The target is the bacterial ribosome maturation factor RimM.

Target sequence: MGLIIYGRITKAHGLSGGLKLSPFSRRPESLNSIERIYIETVPGQEPAGFDITECRFDKGSAIIYLERIETFDEAEKLIGRNVYIDKSELPELEEGEYYWFDLIGLETYTEDGRYVGRVEGLIDRALQSVLVVKDGVKEALIPLSEPIIKEINLKESKIIISPIEGLLTED

Starting binder: DEYDPLFIVKKLQEIYNELVEILNELKERAEKTKNKKTKRKLEKKISILSPIAYIINEALYLIMKLFGEELFRRIKV

The two are predicted to dock like this:
């Protein structure tokens, strides 16, 4: 289905098939909701699925054990391989919370249908983050706040805003 | 400046997923067909497309090594 690259196997651990998985997010605790990973066991071929049988966190990585990988020799063959997950296994986020990978690239419109641009960046601020939305050379900085953000529709790949005066440039 | 690395990751992941699905279909057809000529044609397509999937996978690794932490950030609206 929708596989997303999640991390890479960096080392074999122990003699019973343990693997050190380094998630690109650097947040291995997301593995708590993930039961199955997909590993490119043969370069250039379909990633093979493996159920996780045990997981322990180690700083920004995890030591994992997988079904059908039970020896050092089997684990060693996986060193350097990319790991994928099904995006649906990521935990459902709280209302009003989104992954950045879901927001980047969304098309932004005002409530009355004016096209504003595509989400291309994010600026962190103490009270609220700001989306960088671009249409060619035009740039709009859209605060991620309820009065301004009216709808985020991931299925239709769009964001609807109600801009305050001066938020958008004219030209 | 028009090529945001995080946008490129999204596009590459989409292409990779589609390519893997195509490769799976070709492999299944190649295993099921009794026509030797058809089988060889399918196997040749697989041999061309598999290295491309590998290259895309490595490009994803390089970009994610640099930008993956940001891609998985949680954003509160």
């Amino acid at each position: 289905m929708g596989l997303i690259i999640y991390g890479r196997i960096t080392k074999a651990h122990g003699l019973s098939g343990g693997l050190k998985l380094s998630p690109f997010s650097r947040r291995p605790e997301s593995l708590n909701s993930i039961e199955r990973i997909y590993i490119e066991t043969v370069p250039g071929q379909e990633p093979a699925g493996f159920d996780i049988t045990e997981c322990r966190f180690d700083k920004g990585s995890a030591i994992i054990y997988l079904e059908r990988i039970e020896t050092f020799d089997e684990a060693e063959k996986l060193i350097g391989r990319n790991v994928y997950i099904d995006k649906s296994e990521l935990p459902e986020l709280e209302e009003g919370e989104y992954y950045w990978f879901d927001l980047i690239g969304l098309e932004t419109y005002t409530e009355d249908g004016r096209y504003v641009g595509r989400v291309e960046g994010l600026i962190d601020r103490a009270l609220q983050s700001v989306l960088v939305v671009k249409d060619g050379v035009k740039e709009a900085l859209i605060p991620l706040s309820e009065p301004i953000i009216k709808e985020i529709n991931l299925k239709e790949s769009k964001i609807i805003i109600s801009p305050i005066e001066g938020l958008l440039t004219e030209d | 400046d028009e090529y945001d690395p995080l946008f490129i990751v999204k596009k590459l992941q989409e292409i990779y997923n589609e390519l893997v699905e195509i490769l799976n279909e070709l492999k299944e057809r190649a295993e099921k067909t009794k026509n030797k000529k058809t089988k060889r044609k399918l196997e040749k397509k697989i041999s061309i497309l598999s290295p491309i999937a590998y290259i895309i996978n490595e490009a994803l690794y390089l970009i994610m090594k640099l930008f993956g932490e940001e891609l998985f950030r949680r954003i509160k609206v």

All structures and binding effects described here are computed predictions, not experimental measurements.

## Round 1: Y61→I

Binder Y61, in helix 2, rests against target R8 and F24. Can isoleucine stand in for it?

Result: The edit is predicted to weaken binding, and the starting design remains the incumbent. The model cannot place this variant reliably, so any explanation is tentative, but isoleucine may lack the reach and flat face to cover both partners.

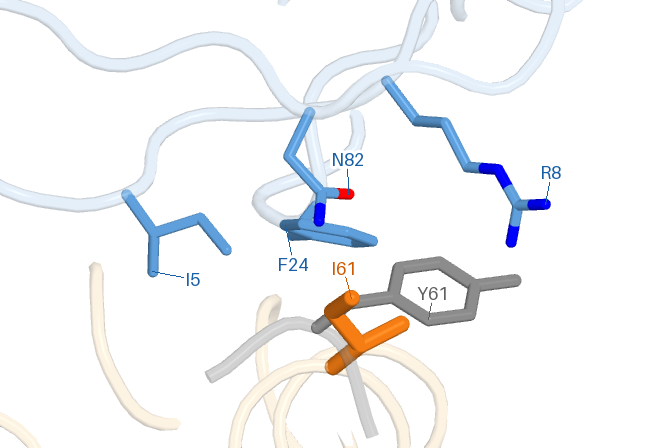
Y61→I near target R8 and F24, with the old side chain gray, the new one orange and target residues blue. Each close-up shows one of several predicted models, with close polar atoms joined by dashes; the text counts only contacts that most of the models share.

## Round 2: N17→Y/I75→K

Binder N17, in helix 1, hydrogen-bonds to the backbone of target L3. Binder I75, in the strand, pairs with the backbone of target Y98 and packs against W100, L103 and L122. What do tyrosine and lysine do here?

Result: Predicted binding is about the same, and neither edit is kept. Both backbone bonds survive, and Y17 adds packing on target M1 and L3. K75 trades target L103 and L122 for a salt bridge to D124. Gains and losses may cancel.

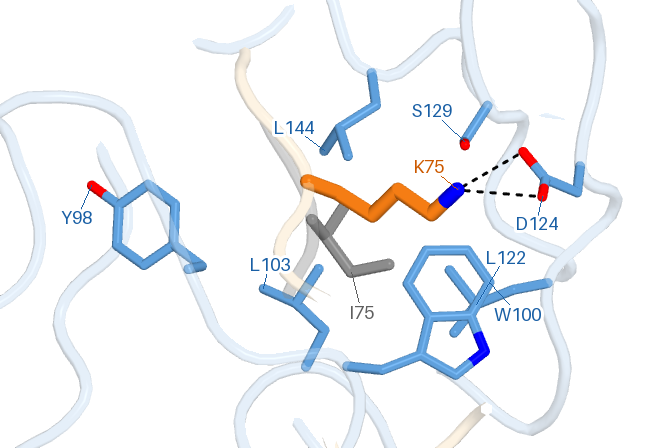
I75→K near target W100, L103, L122 and D124.

## Round 3: Y16→M/K27→T

In helix 1, binder Y16 lies against target P47 and Y84, while binder K27 grazes target Q45 and E46. How does the pair of replacements fare?

Result: The incumbent stays, with predicted binding essentially unchanged. Neither new residue holds a steady target contact, suggesting that the old contacts contribute little in this design.

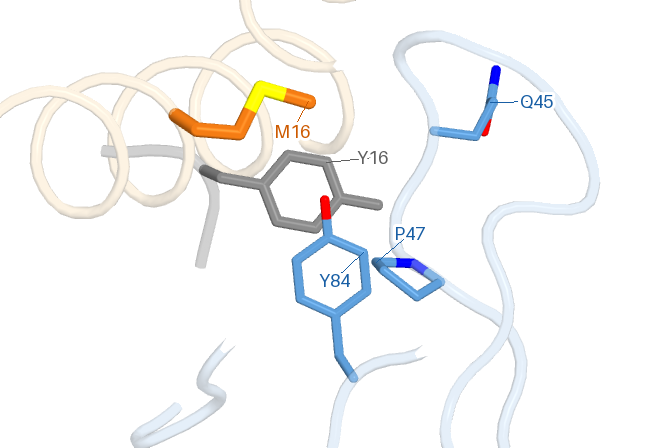
Y16→M near target P47 and Y84.

## Round 4: N24→H

Binder N24, in helix 1, packs against target E46 and hydrogen-bonds to it. What changes with histidine?

Result: Histidine is predicted to strengthen binding and joins the incumbent. It makes the same kinds of contact, so the gain has no obvious source, though its ring may fit the glutamate better.

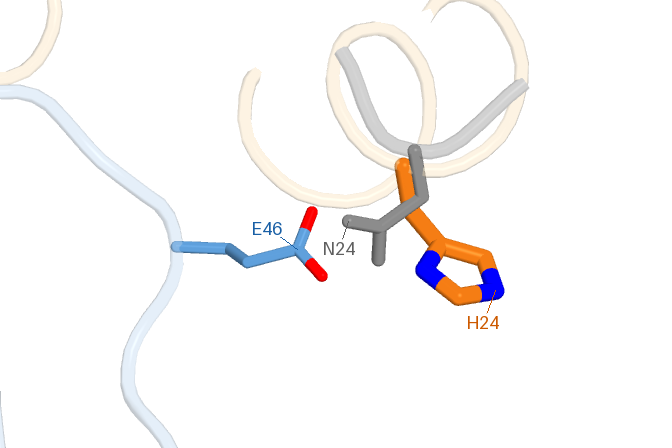
N24→H beside target E46.

## Round 5: L66→K

Binder L66, in helix 2, has no steady contact with the target. Does a charge here matter?

Result: This edit is carried forward, as it is predicted to strengthen binding. K66 also stays clear of the target, although binder Q13 gains a hydrogen bond to the backbone of target L3. The effect is probably indirect, perhaps because lysine suits solvent better than leucine.

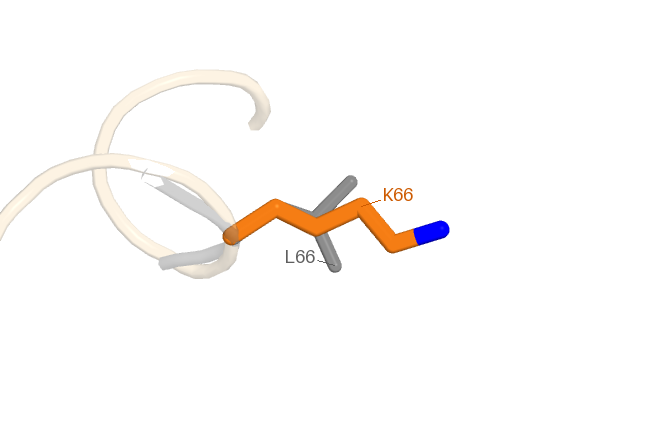
L66→K, with no target residue close enough to be drawn.

## Round 6: F7→I

Binder F7, in helix 1, packs against target I104 and G105. What follows from a smaller hydrophobic side chain?

Result: No clear change in binding is predicted, so F7 stays. I7 still reaches target I104 but not G105, suggesting that the ring is dispensable.

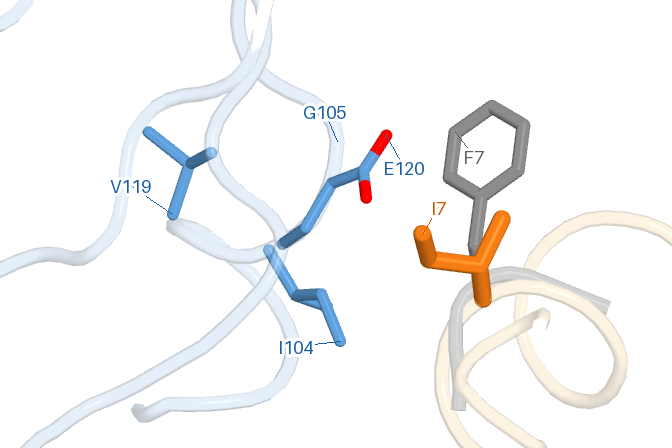
F7→I near target I104 and G105.

## Round 7: D1→A/K65→W

The binder's N-terminal D1 brushes target G136, and its K65, in helix 2, brushes target F24. What do alanine and tryptophan bring?

Result: Together they are predicted to weaken binding greatly, and both are dropped. A1 has no steady contact, W65 only skims target F24 and R26, and binder E69 loses a salt bridge to R26. A bulky ring with little to bury against may be costly, but the two edits cannot be separated.

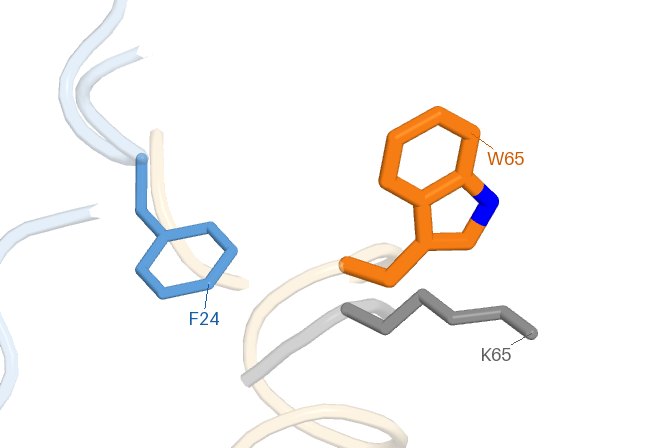
K65→W near target F24.

## Round 8: K65→E/F72→Y

Binder K65 lies at the edge of target F24. Binder F72, at the end of helix 2, sits among target I4, S25, L90 and F101. What happens with a reversed charge and an added hydroxyl?

Result: The pair is predicted to strengthen binding, and both edits enter the incumbent. Y72 hydrogen-bonds to the backbone of target I5, bonds to R27 through its own backbone, and packs against Y6, S25, L90, Y99 and F101. E65 still only grazes target F24, while binder Y16 gains a hydrogen bond to target E40.

A hydroxyl that finds a partner without sacrificing ring packing is a plausible cause, though E65 may contribute. Binder E69 again loses its bridge to target R26, so that loss alone is unlikely to explain round 7.

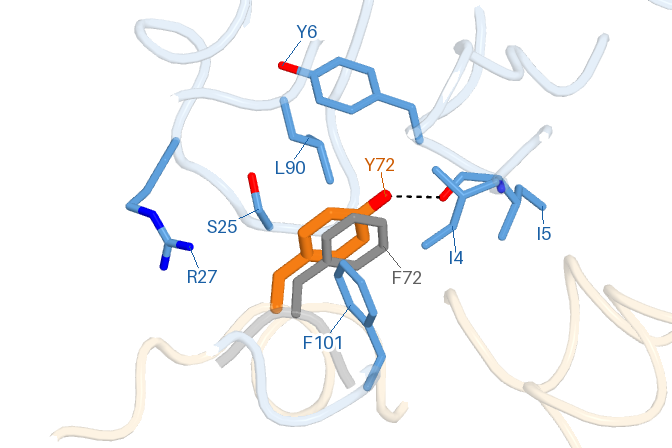
F72→Y among target I5, Y6, S25, R27, L90 and F101.

## Round 9: R73→K

Binder R73, in the loop before the strand, pairs with the backbone of target W100 and forms a salt bridge with D124. Is lysine equivalent?

Result: Lysine is predicted to weaken binding, so R73 stays. Both interactions persist, but binder Y16 loses its bond to target E40 and binder V77 leaves target I152. Arginine's broader charged group may hold this segment in a better position.

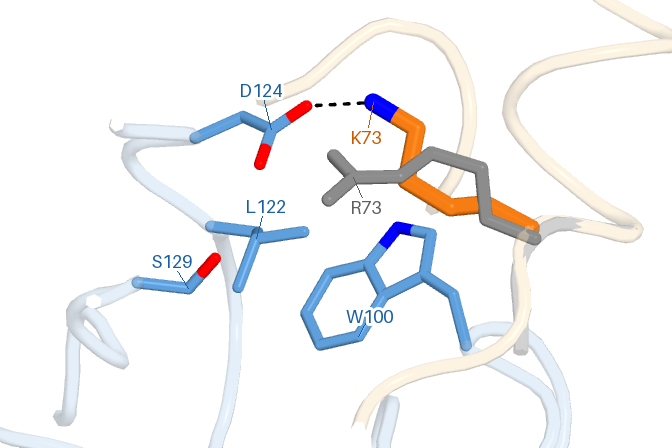
R73→K near target W100 and D124.

## Round 10: M64→L/R74→Q

Binder M64, in helix 2, packs against target I5 and F24. Binder R74, in the strand, lies on target L93 and Y99, close to the like charge of R27. What is the effect of leucine and glutamine?

Result: The incumbent stands, because the pair is predicted to weaken binding sharply. Both residues keep their packing partners, and Q74 removes the charge repulsion. Binder K10, Q13 and Y16 lose contacts, hinting at a wider shift, but this round cannot assign it to either edit.

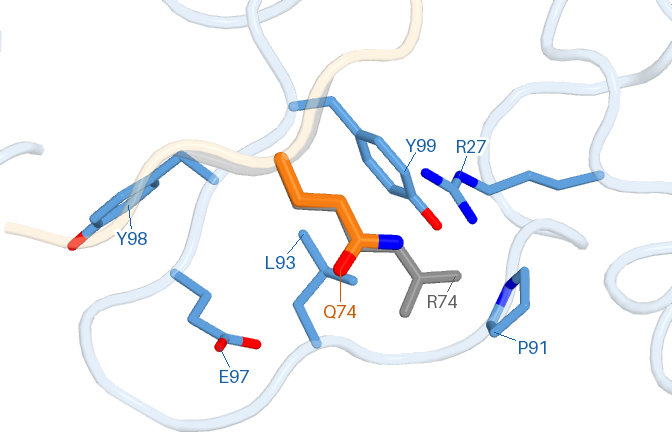
R74→Q near target R27, L93 and Y99.

## Round 11: Y61→V/E69→P

In helix 2, binder Y61 covers target R8 and F24, while binder E69 pairs with the backbone of F24 and packs against R26. How do valine and proline compare?

Result: This combination is predicted to weaken binding severely and is discarded. V61 only grazes target I5, R8 and N82, fitting the idea from round 1 that short, branched residues cannot fill this site. P69 keeps its packing on R26 but loses the backbone bond.

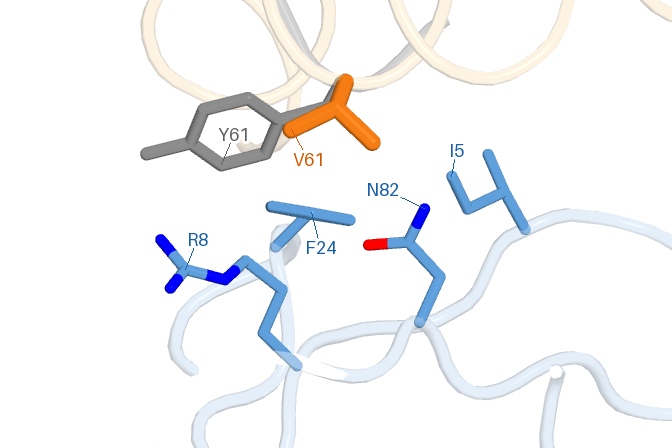
Y61→V near target I5, R8, F24 and N82.

## Round 12: M64→L

Binder M64 contacts target I5 and F24. What does leucine do on its own?

Result: Leucine alone is predicted to weaken binding greatly, so M64 stays. This edit could account for round 10, leaving the effect of R74→Q unknown. L64 touches the same partners, but binder Q13 loses contact with target L3 and Y84. Flexible, unbranched methionine probably fits where leucine's branch disturbs the seating of the helices.

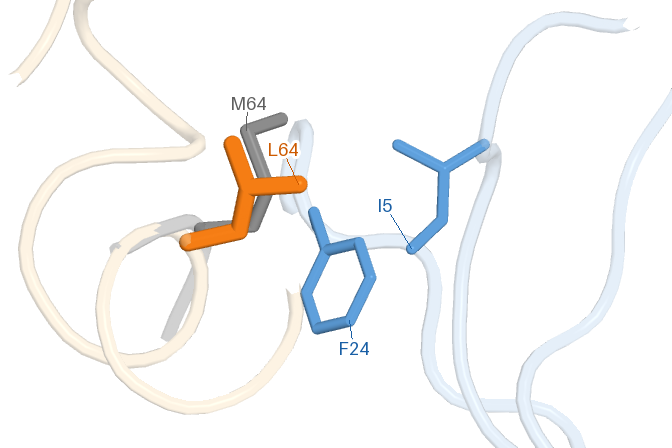
M64→L beside target I5 and F24.

## Round 13: K10→R

Binder K10, in helix 1, hydrogen-bonds to the backbones of target D102 and I104. Does the choice of basic residue matter?

Result: Predicted binding holds level, and K10 is retained. R10 keeps only the I104 bond, which may be sufficient.

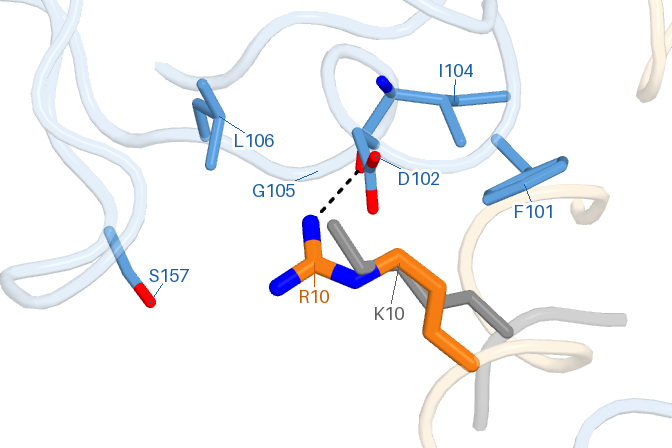
K10→R near target D102 and I104.

## Round 14: Y54→V

Binder Y54, in helix 2, rests on target P43. What happens when it shrinks to valine?

Result: The edit makes little difference to predicted binding and is not adopted. V54 still touches P43, so a modest nonpolar surface seems enough.

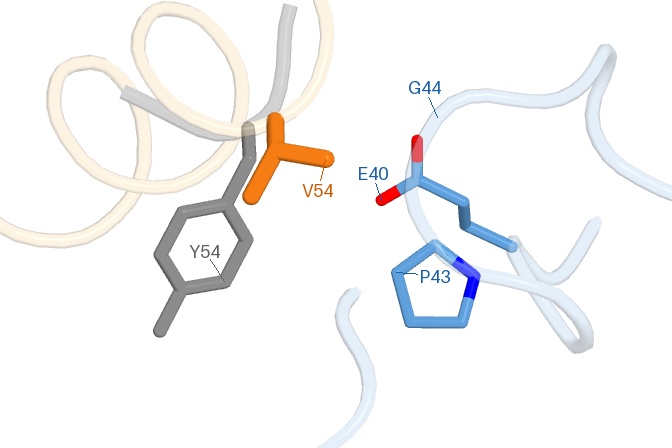
Y54→V near target P43.

## Round 15: E69→P

Binder E69 packs against target R26 and shares a backbone hydrogen bond with F24. What does proline do by itself?

Result: E69 stays, since proline is predicted to weaken binding. The R26 packing survives but the F24 bond goes, probably because proline lacks an amide hydrogen and constrains the backbone. The loss is smaller than in round 11, suggesting that Y61→V added to that one.

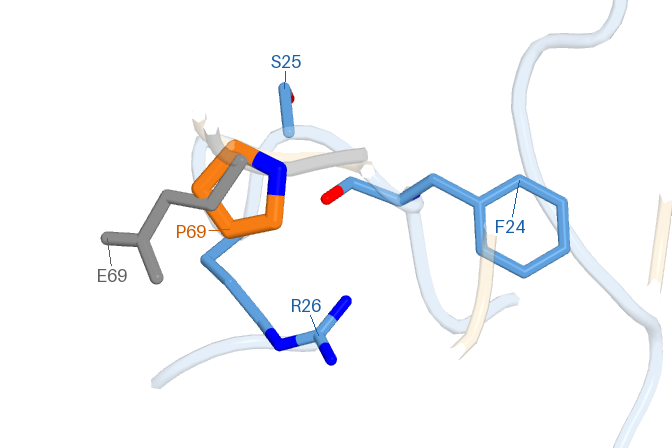
E69→P near target F24 and R26.

## Round 16: H24→N

Binder H24 packs against and hydrogen-bonds to target E46. How does asparagine fare in the present design?

Result: The reversion is predicted to weaken binding, and H24 stays. N24 keeps the packing but not the hydrogen bond. It did make that bond in the starting design, so histidine's advantage may lie in fit as well as bonding.

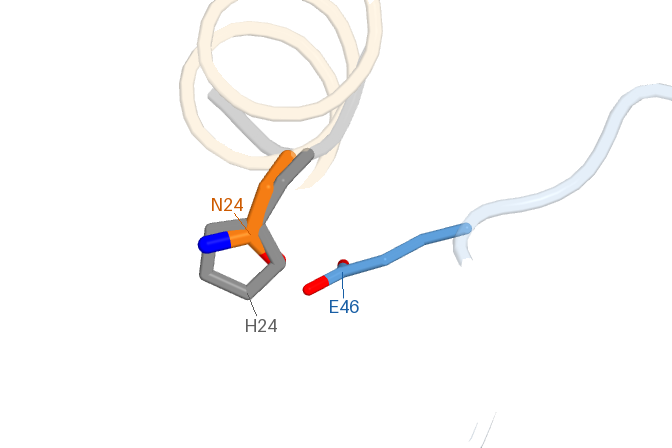
H24→N beside target E46.

## The final design

The best design carries N24→H/K65→E/L66→K/F72→Y. It is predicted to bind far more strongly than the start, with a confidently modelled interface.

Final binder: DEYDPLFIVKKLQEIYNELVEILHELKERAEKTKNKKTKRKLEKKISILSPIAYIINEALYLIMEKFGEELYRRIKV

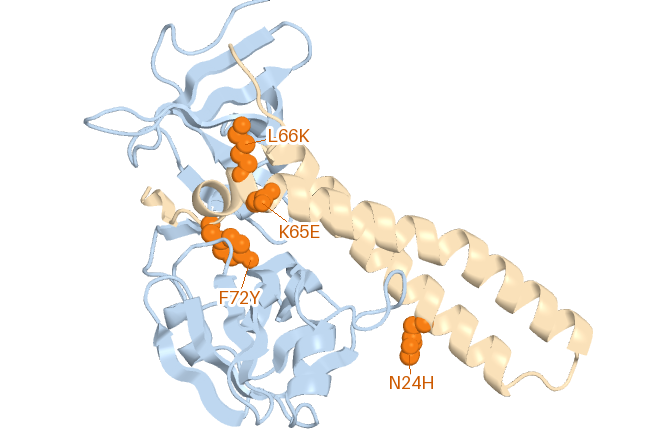
The final complex, with the target pale blue, the binder pale orange and side chains that differ from the start as orange spheres.

## What RimM wants from a binder

The predictions favor close shape matching around target I5, R8 and F24, with tyrosine at binder position 61 and methionine at 64. Binder E69 should keep its backbone bond to target F24. Beyond it, binder L71, R73, I75 and V77 pair with the target backbone from F101 to G96, and arginine is preferred over lysine opposite target D124.

The models also favor histidine at binder position 24, facing target E46, and lysine over leucine at 66, away from the target. Tyrosine at 72 offers both ring packing and a bond to the target backbone, though its benefit is seen only together with E65.

Binder positions 7, 10 and 54 tolerate the substitutions tried, as do 16 with 27 and 17 with 75. The predictions argue against short, branched residues at 61, leucine at 64, proline at 69, and tryptophan at 65 combined with alanine at 1.